# Nanobody substitutions against a lipopolysaccharide-assembly protein

The target is a lipopolysaccharide-assembly protein, or possibly one domain of it, from an unclassified member of Candidatus Omnitrophota. Its site is mostly helical, with charged and hydrophobic side chains side by side.

Target sequence: MTRISWIAVFLTTCLLSGCGYTQQAHLPSDIKTVTVKTFKNEIPPDEQFAYRPGLEIELTNAIIDRIIFDGNLKIVDESKADAVLEGAVISYKQEGLRYDRLDSVQEYRLFLVVKFKLVDRKTKKVIIEEPNFSGRAEFFVSRSPAVTRRTAANDATTDLARSLVDRIVEEW

The binder is a 115-residue nanobody (VHH) with three binding loops, CDR1 to CDR3.

Starting sequence: QLQLVESGGGLVQAGGSMRLSCAASRNIGVNVMGWHRQAPGKQRELVAKIYPSDTAYADSVKGRFTISRDNTKNTVYLQMNSLKVEDTAVYYCAAYDRGVLQLYWGQGTQVTVSS

This is the structural model for those sequences.
Amino acid sequence: MTRISWIAVFLTTCLLSGCGYTQQAHLPSDIKTVTVKTFKNEIPPDEQFAYRPGLEIELTNAIIDRIIFDGNLKIVDESKADAVLEGAVISYKQEGLRYDRLDSVQEYRLFLVVKFKLVDRKTKKVIIEEPNFSGRAEFFVSRSPAVTRRTAANDATTDLARSLVDRIVEEW
Amino acid sequence: QLQLVESGGGLVQAGGSMRLSCAASRNIGVNVMGWHRQAPGKQRELVAKIYPSDTAYADSVKGRFTISRDNTKNTVYLQMNSLKVEDTAVYYCAAYDRGVLQLYWGQGTQVTVSS
Repeated sequence: MTRISWIAVFLTTCLLSGCGYTQQAHLPSDIKTVTVKTFKNEIPPDEQFAYRPGLEIELTNAIIDRIIFDGNLKIVDESKADAVLEGAVISYKQEGLRYDRLDSVQEYRLFLVVKFKLVDRKTKKVIIEEPNFSGRAEFFVSRSPAVTRRTAANDATTDLARSLVDRIVEEW
Repeated sequence: QLQLVESGGGLVQAGGSMRLSCAASRNIGVNVMGWHRQAPGKQRELVAKIYPSDTAYADSVKGRFTISRDNTKNTVYLQMNSLKVEDTAVYYCAAYDRGVLQLYWGQGTQVTVSS
């Protein structure tokens, strides 16, 4: 009975030492400038159905524009940057949401998923890493489905860029 | 090179309204635009900025000023309501050119609010 008590105390102590209430106090207050590298296209071949070439470039530009709008970080050339933002588009999916009585899709949802990391340029320490980060938009099939799909892709990119920059500046 | 042309400034009585316009020479690479102002003897300060689907305002103008953009005309607007004497300044249009990582300025337009 006494040995069970010691084991229970030891196990309790290990659980307390592993407590997860600690804030992730990655407050890189010395990080004021960033460079954004062009996001790579790492979309699997089986997801290329609705992919539009250059979407990763448009996403990169949307992220840059959002950082400029947000104003917490200044974008500079890599040689001058405190941190480097790197990433890749890893999924681009279009799903049917609603169908008409002829089994034709009437509404789609577009998912754009990335991985990204923010790295201290000088120390190479990873400040933030997100292996799976997403944006989305819905669109209806209309008289011009190609136009509505392009609009939805722009909306998904804008949403993802906003959320990504919000995630980065949360650590400030 | 990106060119910005402001219009719509002038003299207005306190409590009045005024609309500023800024036409940009192009749209490509220019998604973040805004308005700054500089009162005599003061530093230039942000008034409002606009990005597709989002806007931001200085605390001193929230609820009185509205920024908007017409992408078909490459034009950004600043609607100024309930004007105060403290709003007297030269108002500058600003646009960020992502391609060269530079902020461009218009020539400025004078706004004078009389009591």

The site centres on the target helix that carries Asn61, Ile64, Asp65, Arg66, Ile68, Phe69 and Asp70. Target Ile75 lies in a nearby loop, and Thr158 in another helical stretch. All structures here are computed rather than measured, as is every verdict on binding. Each trial makes one substitution in the working design, the best variant so far, and is compared with it.

## CDR3 and CDR1 along the target helix

Trial 1 makes G99L in CDR3, where the glycine has no steady contact with the target. The predicted effect, relative to the starting design, is to improve binding. Leu99 has no steady contact either, so the contacts do not explain the gain, though replacing a flexible glycine may restrain the loop. G99L is carried forward.

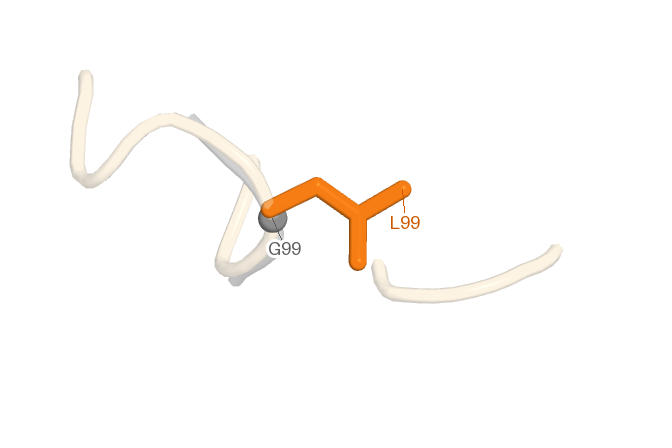
G99L, with no target residue near enough to draw; close-ups show the old side chain in gray, the new one in orange and any target residues in blue. Dashes in these pictures mark polar contacts in a single prediction; a bond that most other predictions lack is treated as absent in the text.

Trial 2 makes R98D in CDR3. The arginine forms a salt bridge with target Asp65, hydrogen-bonds to Asn61, and lies against both and Ile64. After R98D, the binder is expected to show a large loss in affinity. Asp98 finds no lasting partner, and the nanobody adopts a different pose. A short, negative side chain is probably a poor neighbour for the acidic Asp65. Arg98 stays.

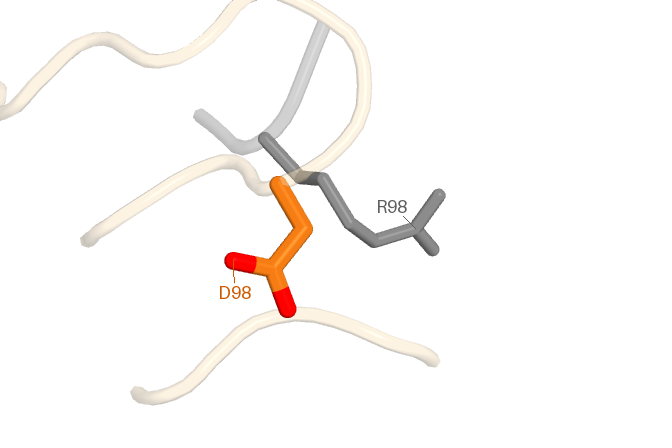
R98D, with the old binder laid onto the new pose and no target residue near enough to draw.

Trial 3 makes N31Y in CDR1, replacing an asparagine that rests against target Asp65 and hydrogen-bonds to it. Computed affinity stands far below that of the working design. The variant cannot be placed reliably on the target. A likely reason is that the bulky ring cannot reproduce the small amide's close hydrogen bond. Asn31 is kept.

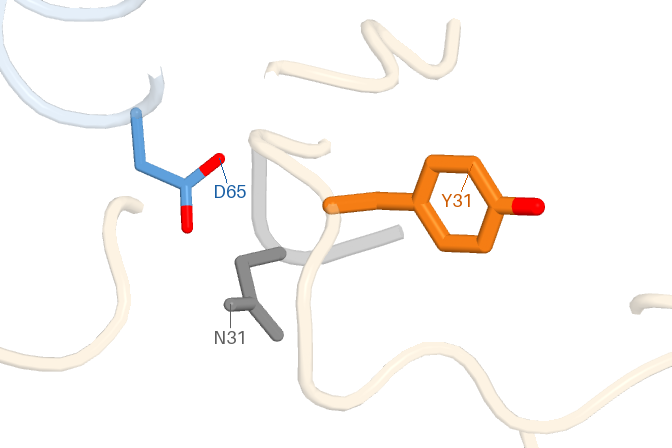
N31Y laid onto the earlier design's pose, beside target Asp65.

Trial 4 makes R98S, again replacing the binder arginine that spans target Asn61, Ile64 and Asp65. With R98S, modelled binding weakens sharply, and no trustworthy pose emerges. Serine is neutral, so repulsion alone cannot account for both results at this position. The arginine's reach and positive charge appear to matter, and it is retained.

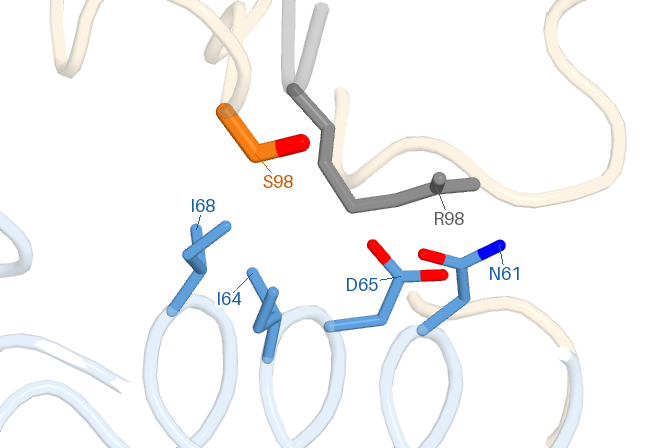
R98S laid onto the earlier design's pose, with target Asn61, Ile64, Asp65 and Ile68.

Trial 5 makes L103W in CDR3, where the leucine has no consistent target contact. The prediction is that L103W improves binding. Trp103 lies against target Ile68, which binder Val32 and Tyr96 also touch. The larger indole plausibly crosses a gap that leucine leaves open and buries more hydrophobic surface. L103W joins G99L in the working design.

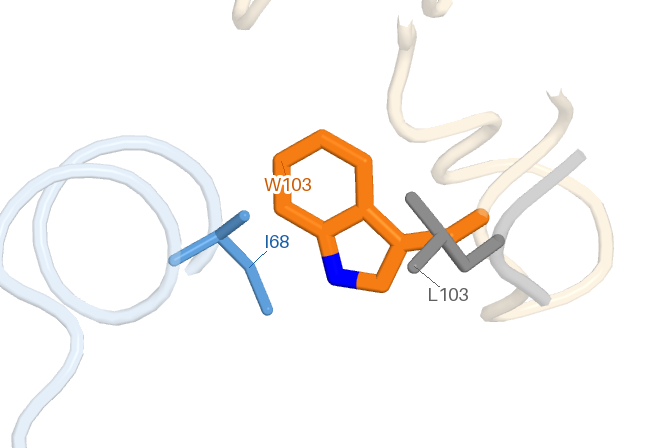
L103W beside target Ile68.

## CDR2 at target Phe69

Trial 6 makes K49V in CDR2. The lysine lies along target Phe69 and hydrogen-bonds to its backbone. The predicted effect on binding is a large reduction, and the variant's placement is uncertain. Valine is hydrophobic but short, and its side chain has no hydrogen-bond donor, so it probably cannot hold this end of the helix as lysine does. Lys49 stays.

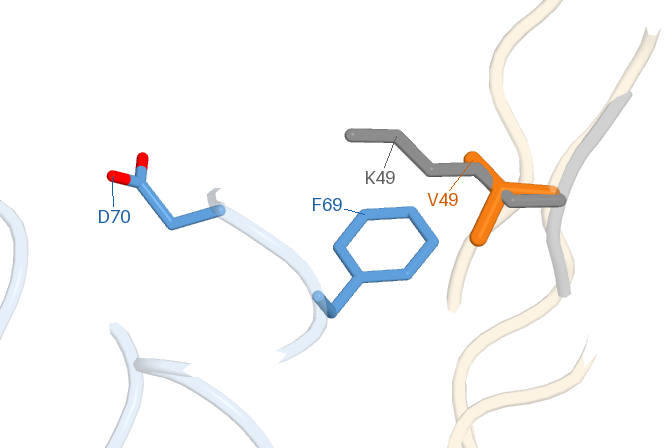
K49V laid onto the earlier design's pose, with target Phe69 and Asp70.

Trial 7 makes Y51L in CDR2, where the tyrosine sits against target Asp65, Arg66 and Phe69. After Y51L, the binder is expected to show a gain in affinity. Leu51 touches the same residues, so no new partner explains the result. The smaller aliphatic side chain may simply fit among them more comfortably than a rigid ring. Y51L is carried forward.

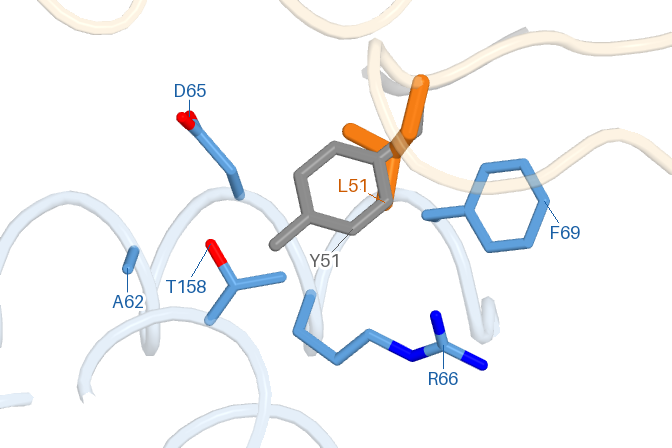
Y51L among target Ala62, Asp65, Arg66, Phe69 and Thr158.

## The CDR3 loop and the target's charged pair, Asp65 and Arg66

Trial 8 makes V100S at a CDR3 position with no persistent target contact. Computed affinity stands about level with that of the working design. Ser100 also stays clear of the target, which may explain the tolerance. Binder Arg98 loses its packing against target Asp65, and binder Leu101 leaves target Ile75, without evident net cost. The substitution is not adopted.

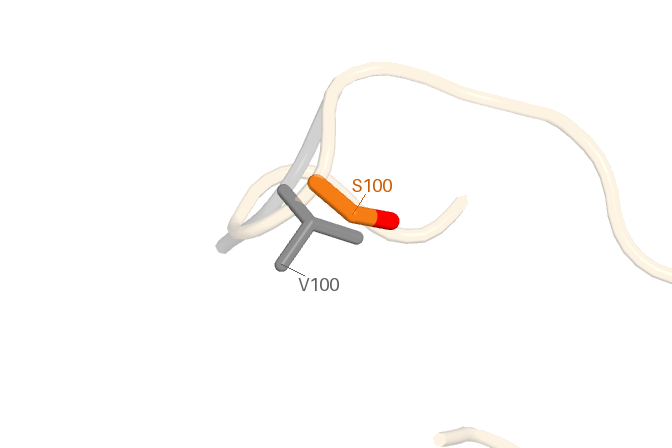
V100S, with no target residue near enough to draw.

Trial 9 makes N31L, replacing the CDR1 amide that touches and hydrogen-bonds to target Asp65. With N31L, predicted binding weakens greatly. Leu31 makes no steady contact. Elsewhere, binder Ala56 settles against target Phe69, and binder Leu101 moves from target Ile75 to Val76. Leucine is close to asparagine in size, which suggests that the amide's hydrogen bond matters and that bulk is not the only problem. Asn31 remains.

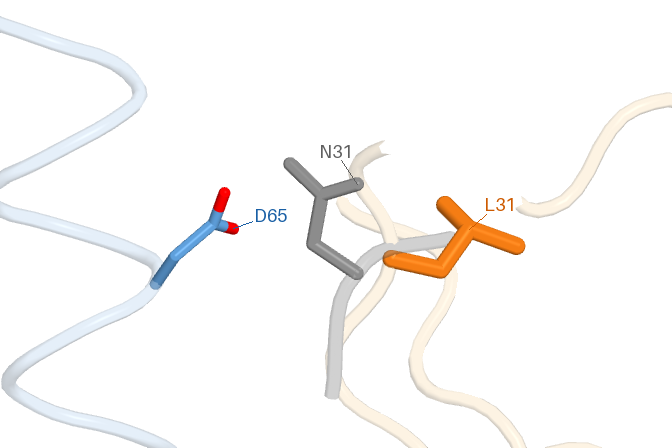
N31L beside target Asp65.

Trial 10 makes D54Y in CDR2, where the aspartate forms a salt bridge with target Arg66 and touches Phe69. The models indicate that D54Y impairs binding. Tyr54 keeps the Phe69 contact and reaches target Thr158 and Arg162, but the salt bridge is gone. The wider packing apparently does not repay the lost charge pair, so Asp54 stays.

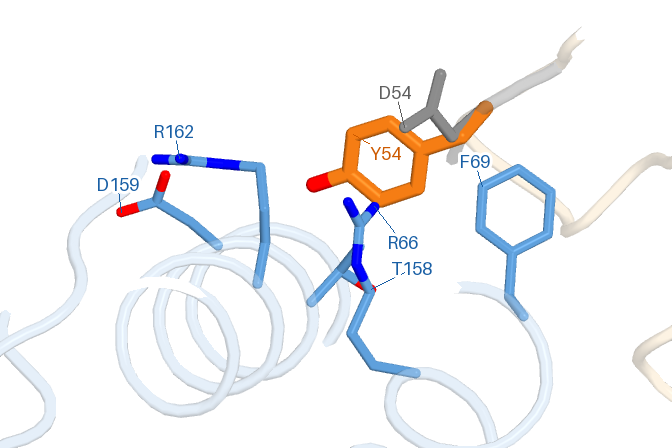
D54Y, with the old binder laid onto the new pose, among target Arg66, Phe69, Thr158, Asp159 and Arg162.

Trial 11 makes L51R, replacing the binder leucine that nestles among target Asp65, Arg66 and Phe69. The computed effect is to reduce binding severely, with no dependable pose. Although arginine could in principle pair with Asp65, it probably crowds this spot and brings positive charge too near Arg66. Leu51 is kept.

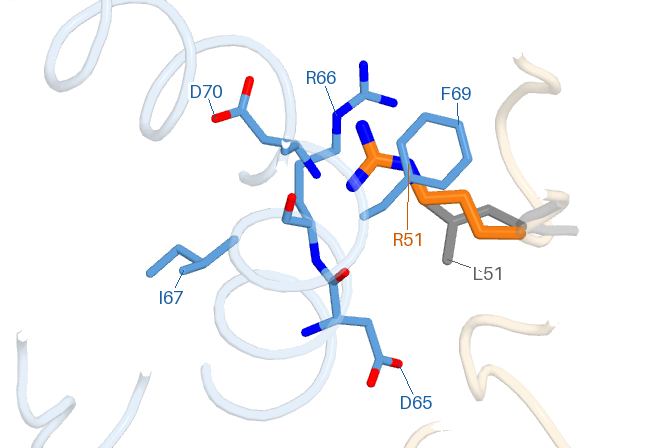
L51R laid onto the earlier design's pose, with target Asp65, Arg66, Ile67, Phe69 and Asp70.

## Around the target's hydrophobic pair, Ile68 and Phe69

Trial 12 makes K49G, removing the binder side chain that rests on target Phe69 and bonds to its backbone. After K49G, the binder is predicted to show a steep loss in affinity. Gly49 only grazes Phe69. Binder Ala56 gains contact with that residue, while binder Leu101 loses target Ile75. As with valine, lost reach and hydrogen bonding are the likely causes. Lys49 is retained.

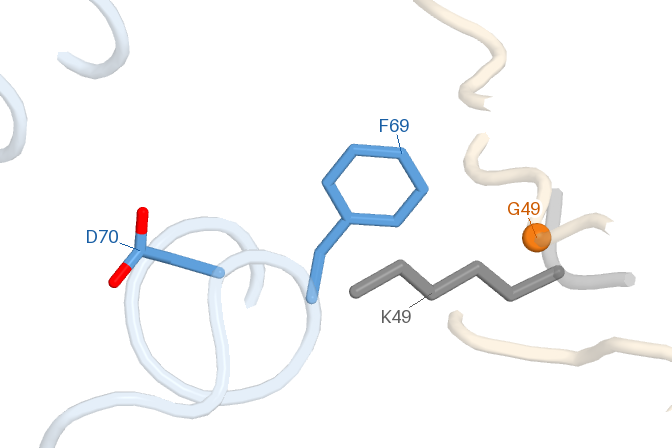
K49G beside target Phe69 and Asp70.

Trial 13 makes A56V in CDR2, where the alanine only brushes target Phe69. Modelled affinity stands roughly level with that of the working design. Val56 makes fuller contact with Phe69, but several binder residues already surround that side chain, so more cover may add little. The working design keeps Ala56.

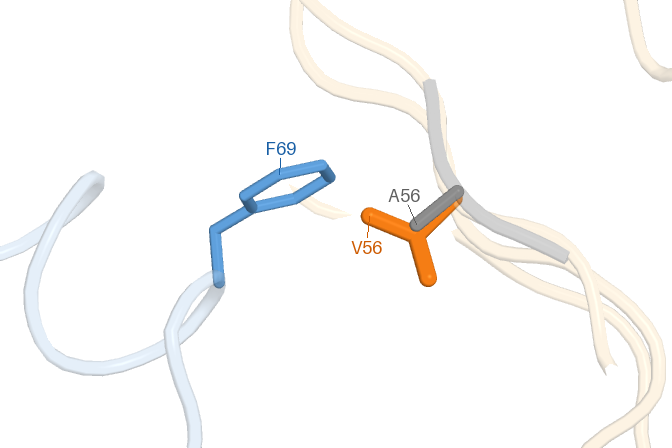
A56V beside target Phe69.

Trial 14 makes V32P in CDR1, where the valine lies across target Asp65, Ile68 and Phe69. With V32P, computed binding weakens drastically. Pro32 keeps Asp65 and Ile68 but loses Phe69. The neighbouring binder Asn31 loses both its hydrogen bond and its packing with target Asp65, and binder Arg98 no longer hydrogen-bonds to target Asn61. Proline's constrained backbone probably reshapes the loop and disturbs the contacts around it. Val32 stays.

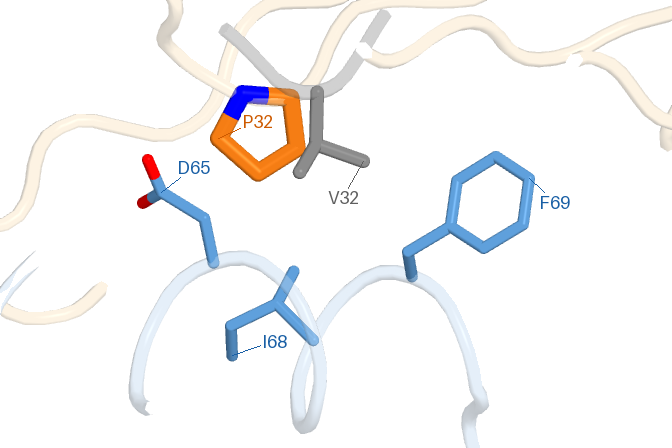
V32P with target Asp65, Ile68 and Phe69.

Trial 15 makes K49A, trimming to a methyl group the binder lysine that touches and hydrogen-bonds to target Phe69. K49A is predicted to impair binding heavily. The nanobody sits differently, with Ala49 just skimming target Ile57. Alanine is less flexible than glycine, so the shared loss points to the missing side chain more than to a loosened backbone. The substitution is set aside.

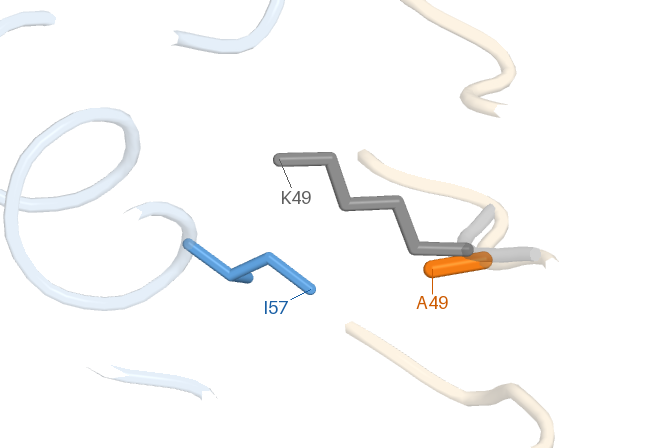
K49A, with the old binder laid onto the new pose, beside target Ile57.

Trial 16 makes Y96W in CDR3, where the tyrosine leans on target Ile68. The expected effect on binding is essentially nothing. Trp96 keeps Ile68 and adds target Ile75, while binder Asn31 loses its packing against target Asp65. These changes may offset each other, or either ring may cover Ile68 well enough. Tyr96 remains.

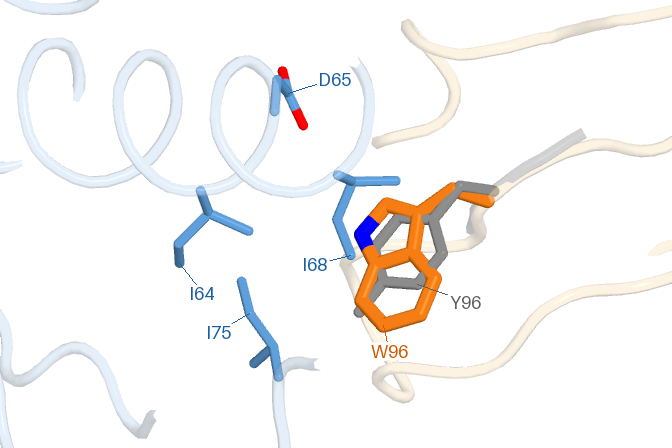
Y96W with target Ile64, Asp65, Ile68 and Ile75.

Trial 17 makes T55V in CDR2, where the threonine has only glancing contact with target Phe69. After T55V, the binder is predicted to show near parity in affinity with the working design. Val55 is just as marginal to the interface. The two side chains have similar shapes, and the hydroxyl seems to contribute little. Thr55 is kept.

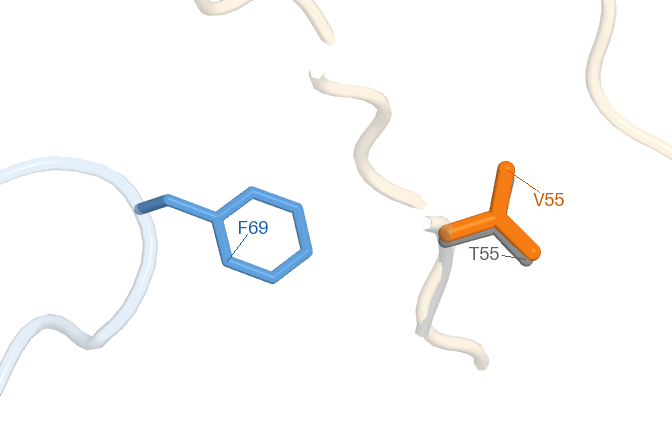
T55V beside target Phe69.

Trial 18 makes K49W, putting an indole in place of the binder lysine that meets target Phe69 and its backbone. Computed affinity stands about level with that of the working design. The pose changes, however, and Trp49 lies against target Ile57. A large side chain may compensate through hydrophobic contact in another arrangement, which valine, glycine and alanine seem too small to do. This does not show that tryptophan fits the original pose, and Lys49 stays.

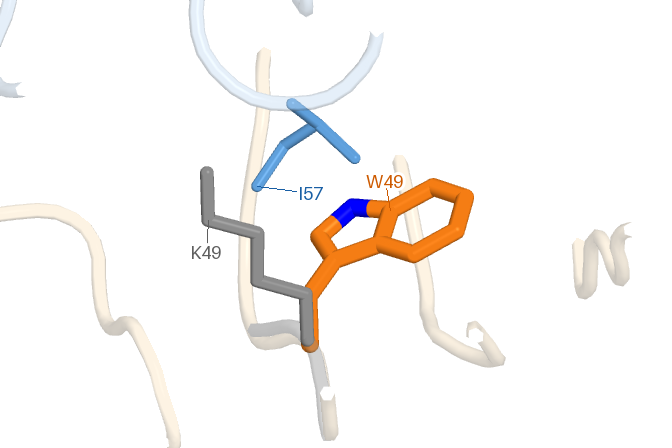
K49W, with the old binder laid onto the new pose, beside target Ile57.

## The whole interface

The best design overall carries G99L, L103W and Y51L. It is predicted to bind far better than the starting design, and its interface is modelled with confidence.

Final sequence: QLQLVESGGGLVQAGGSMRLSCAASRNIGVNVMGWHRQAPGKQRELVAKILPSDTAYADSVKGRFTISRDNTKNTVYLQMNSLKVEDTAVYYCAAYDRLVLQWYWGQGTQVTVSS

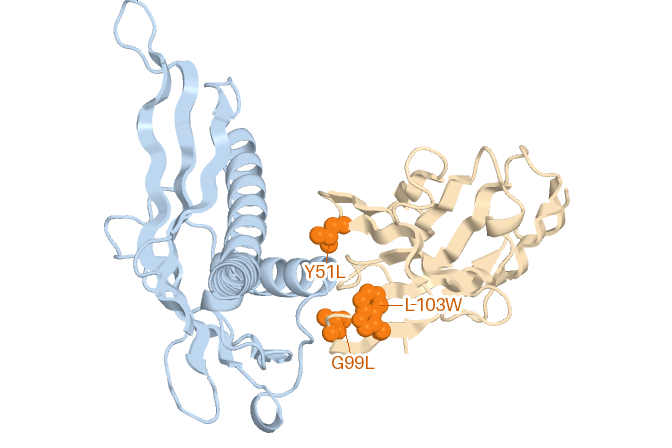
The final complex, with the target in pale blue, the binder in pale orange and the side chains from Y51L, G99L and L103W as orange spheres.

The predictions favor a binder that gives the target helix's charges specific partners. Target Asp65 is best met by a small amide at binder position 31 and a long, positive arginine at 98, which also reaches target Asn61 and Ile64. Target Arg66 is better served by an acidic residue at binder position 54 than by a tyrosine.

They also favor well-fitted hydrophobic cover for target Ile68 and Phe69. Binder Val32 spans both, an aromatic ring at 96 and tryptophan at 103 cover Ile68, and a compact leucine at 51 sits beside Phe69. Binder Lys49 holds the Phe69 backbone, and of the replacements tried only tryptophan matches it, in another pose. Leucine is preferred to glycine at binder position 99 despite having no steady contact, while positions 55, 56 and 100 tolerate the modest changes tried.

The changes to avoid in the binder, by these predictions, are short side chains at 49 or 98, loss of the amide at 31 or the charge at 54, arginine at 51 and proline at 32. Extra packing alone does not reliably improve modelled binding, especially when it costs a hydrogen bond or a salt bridge.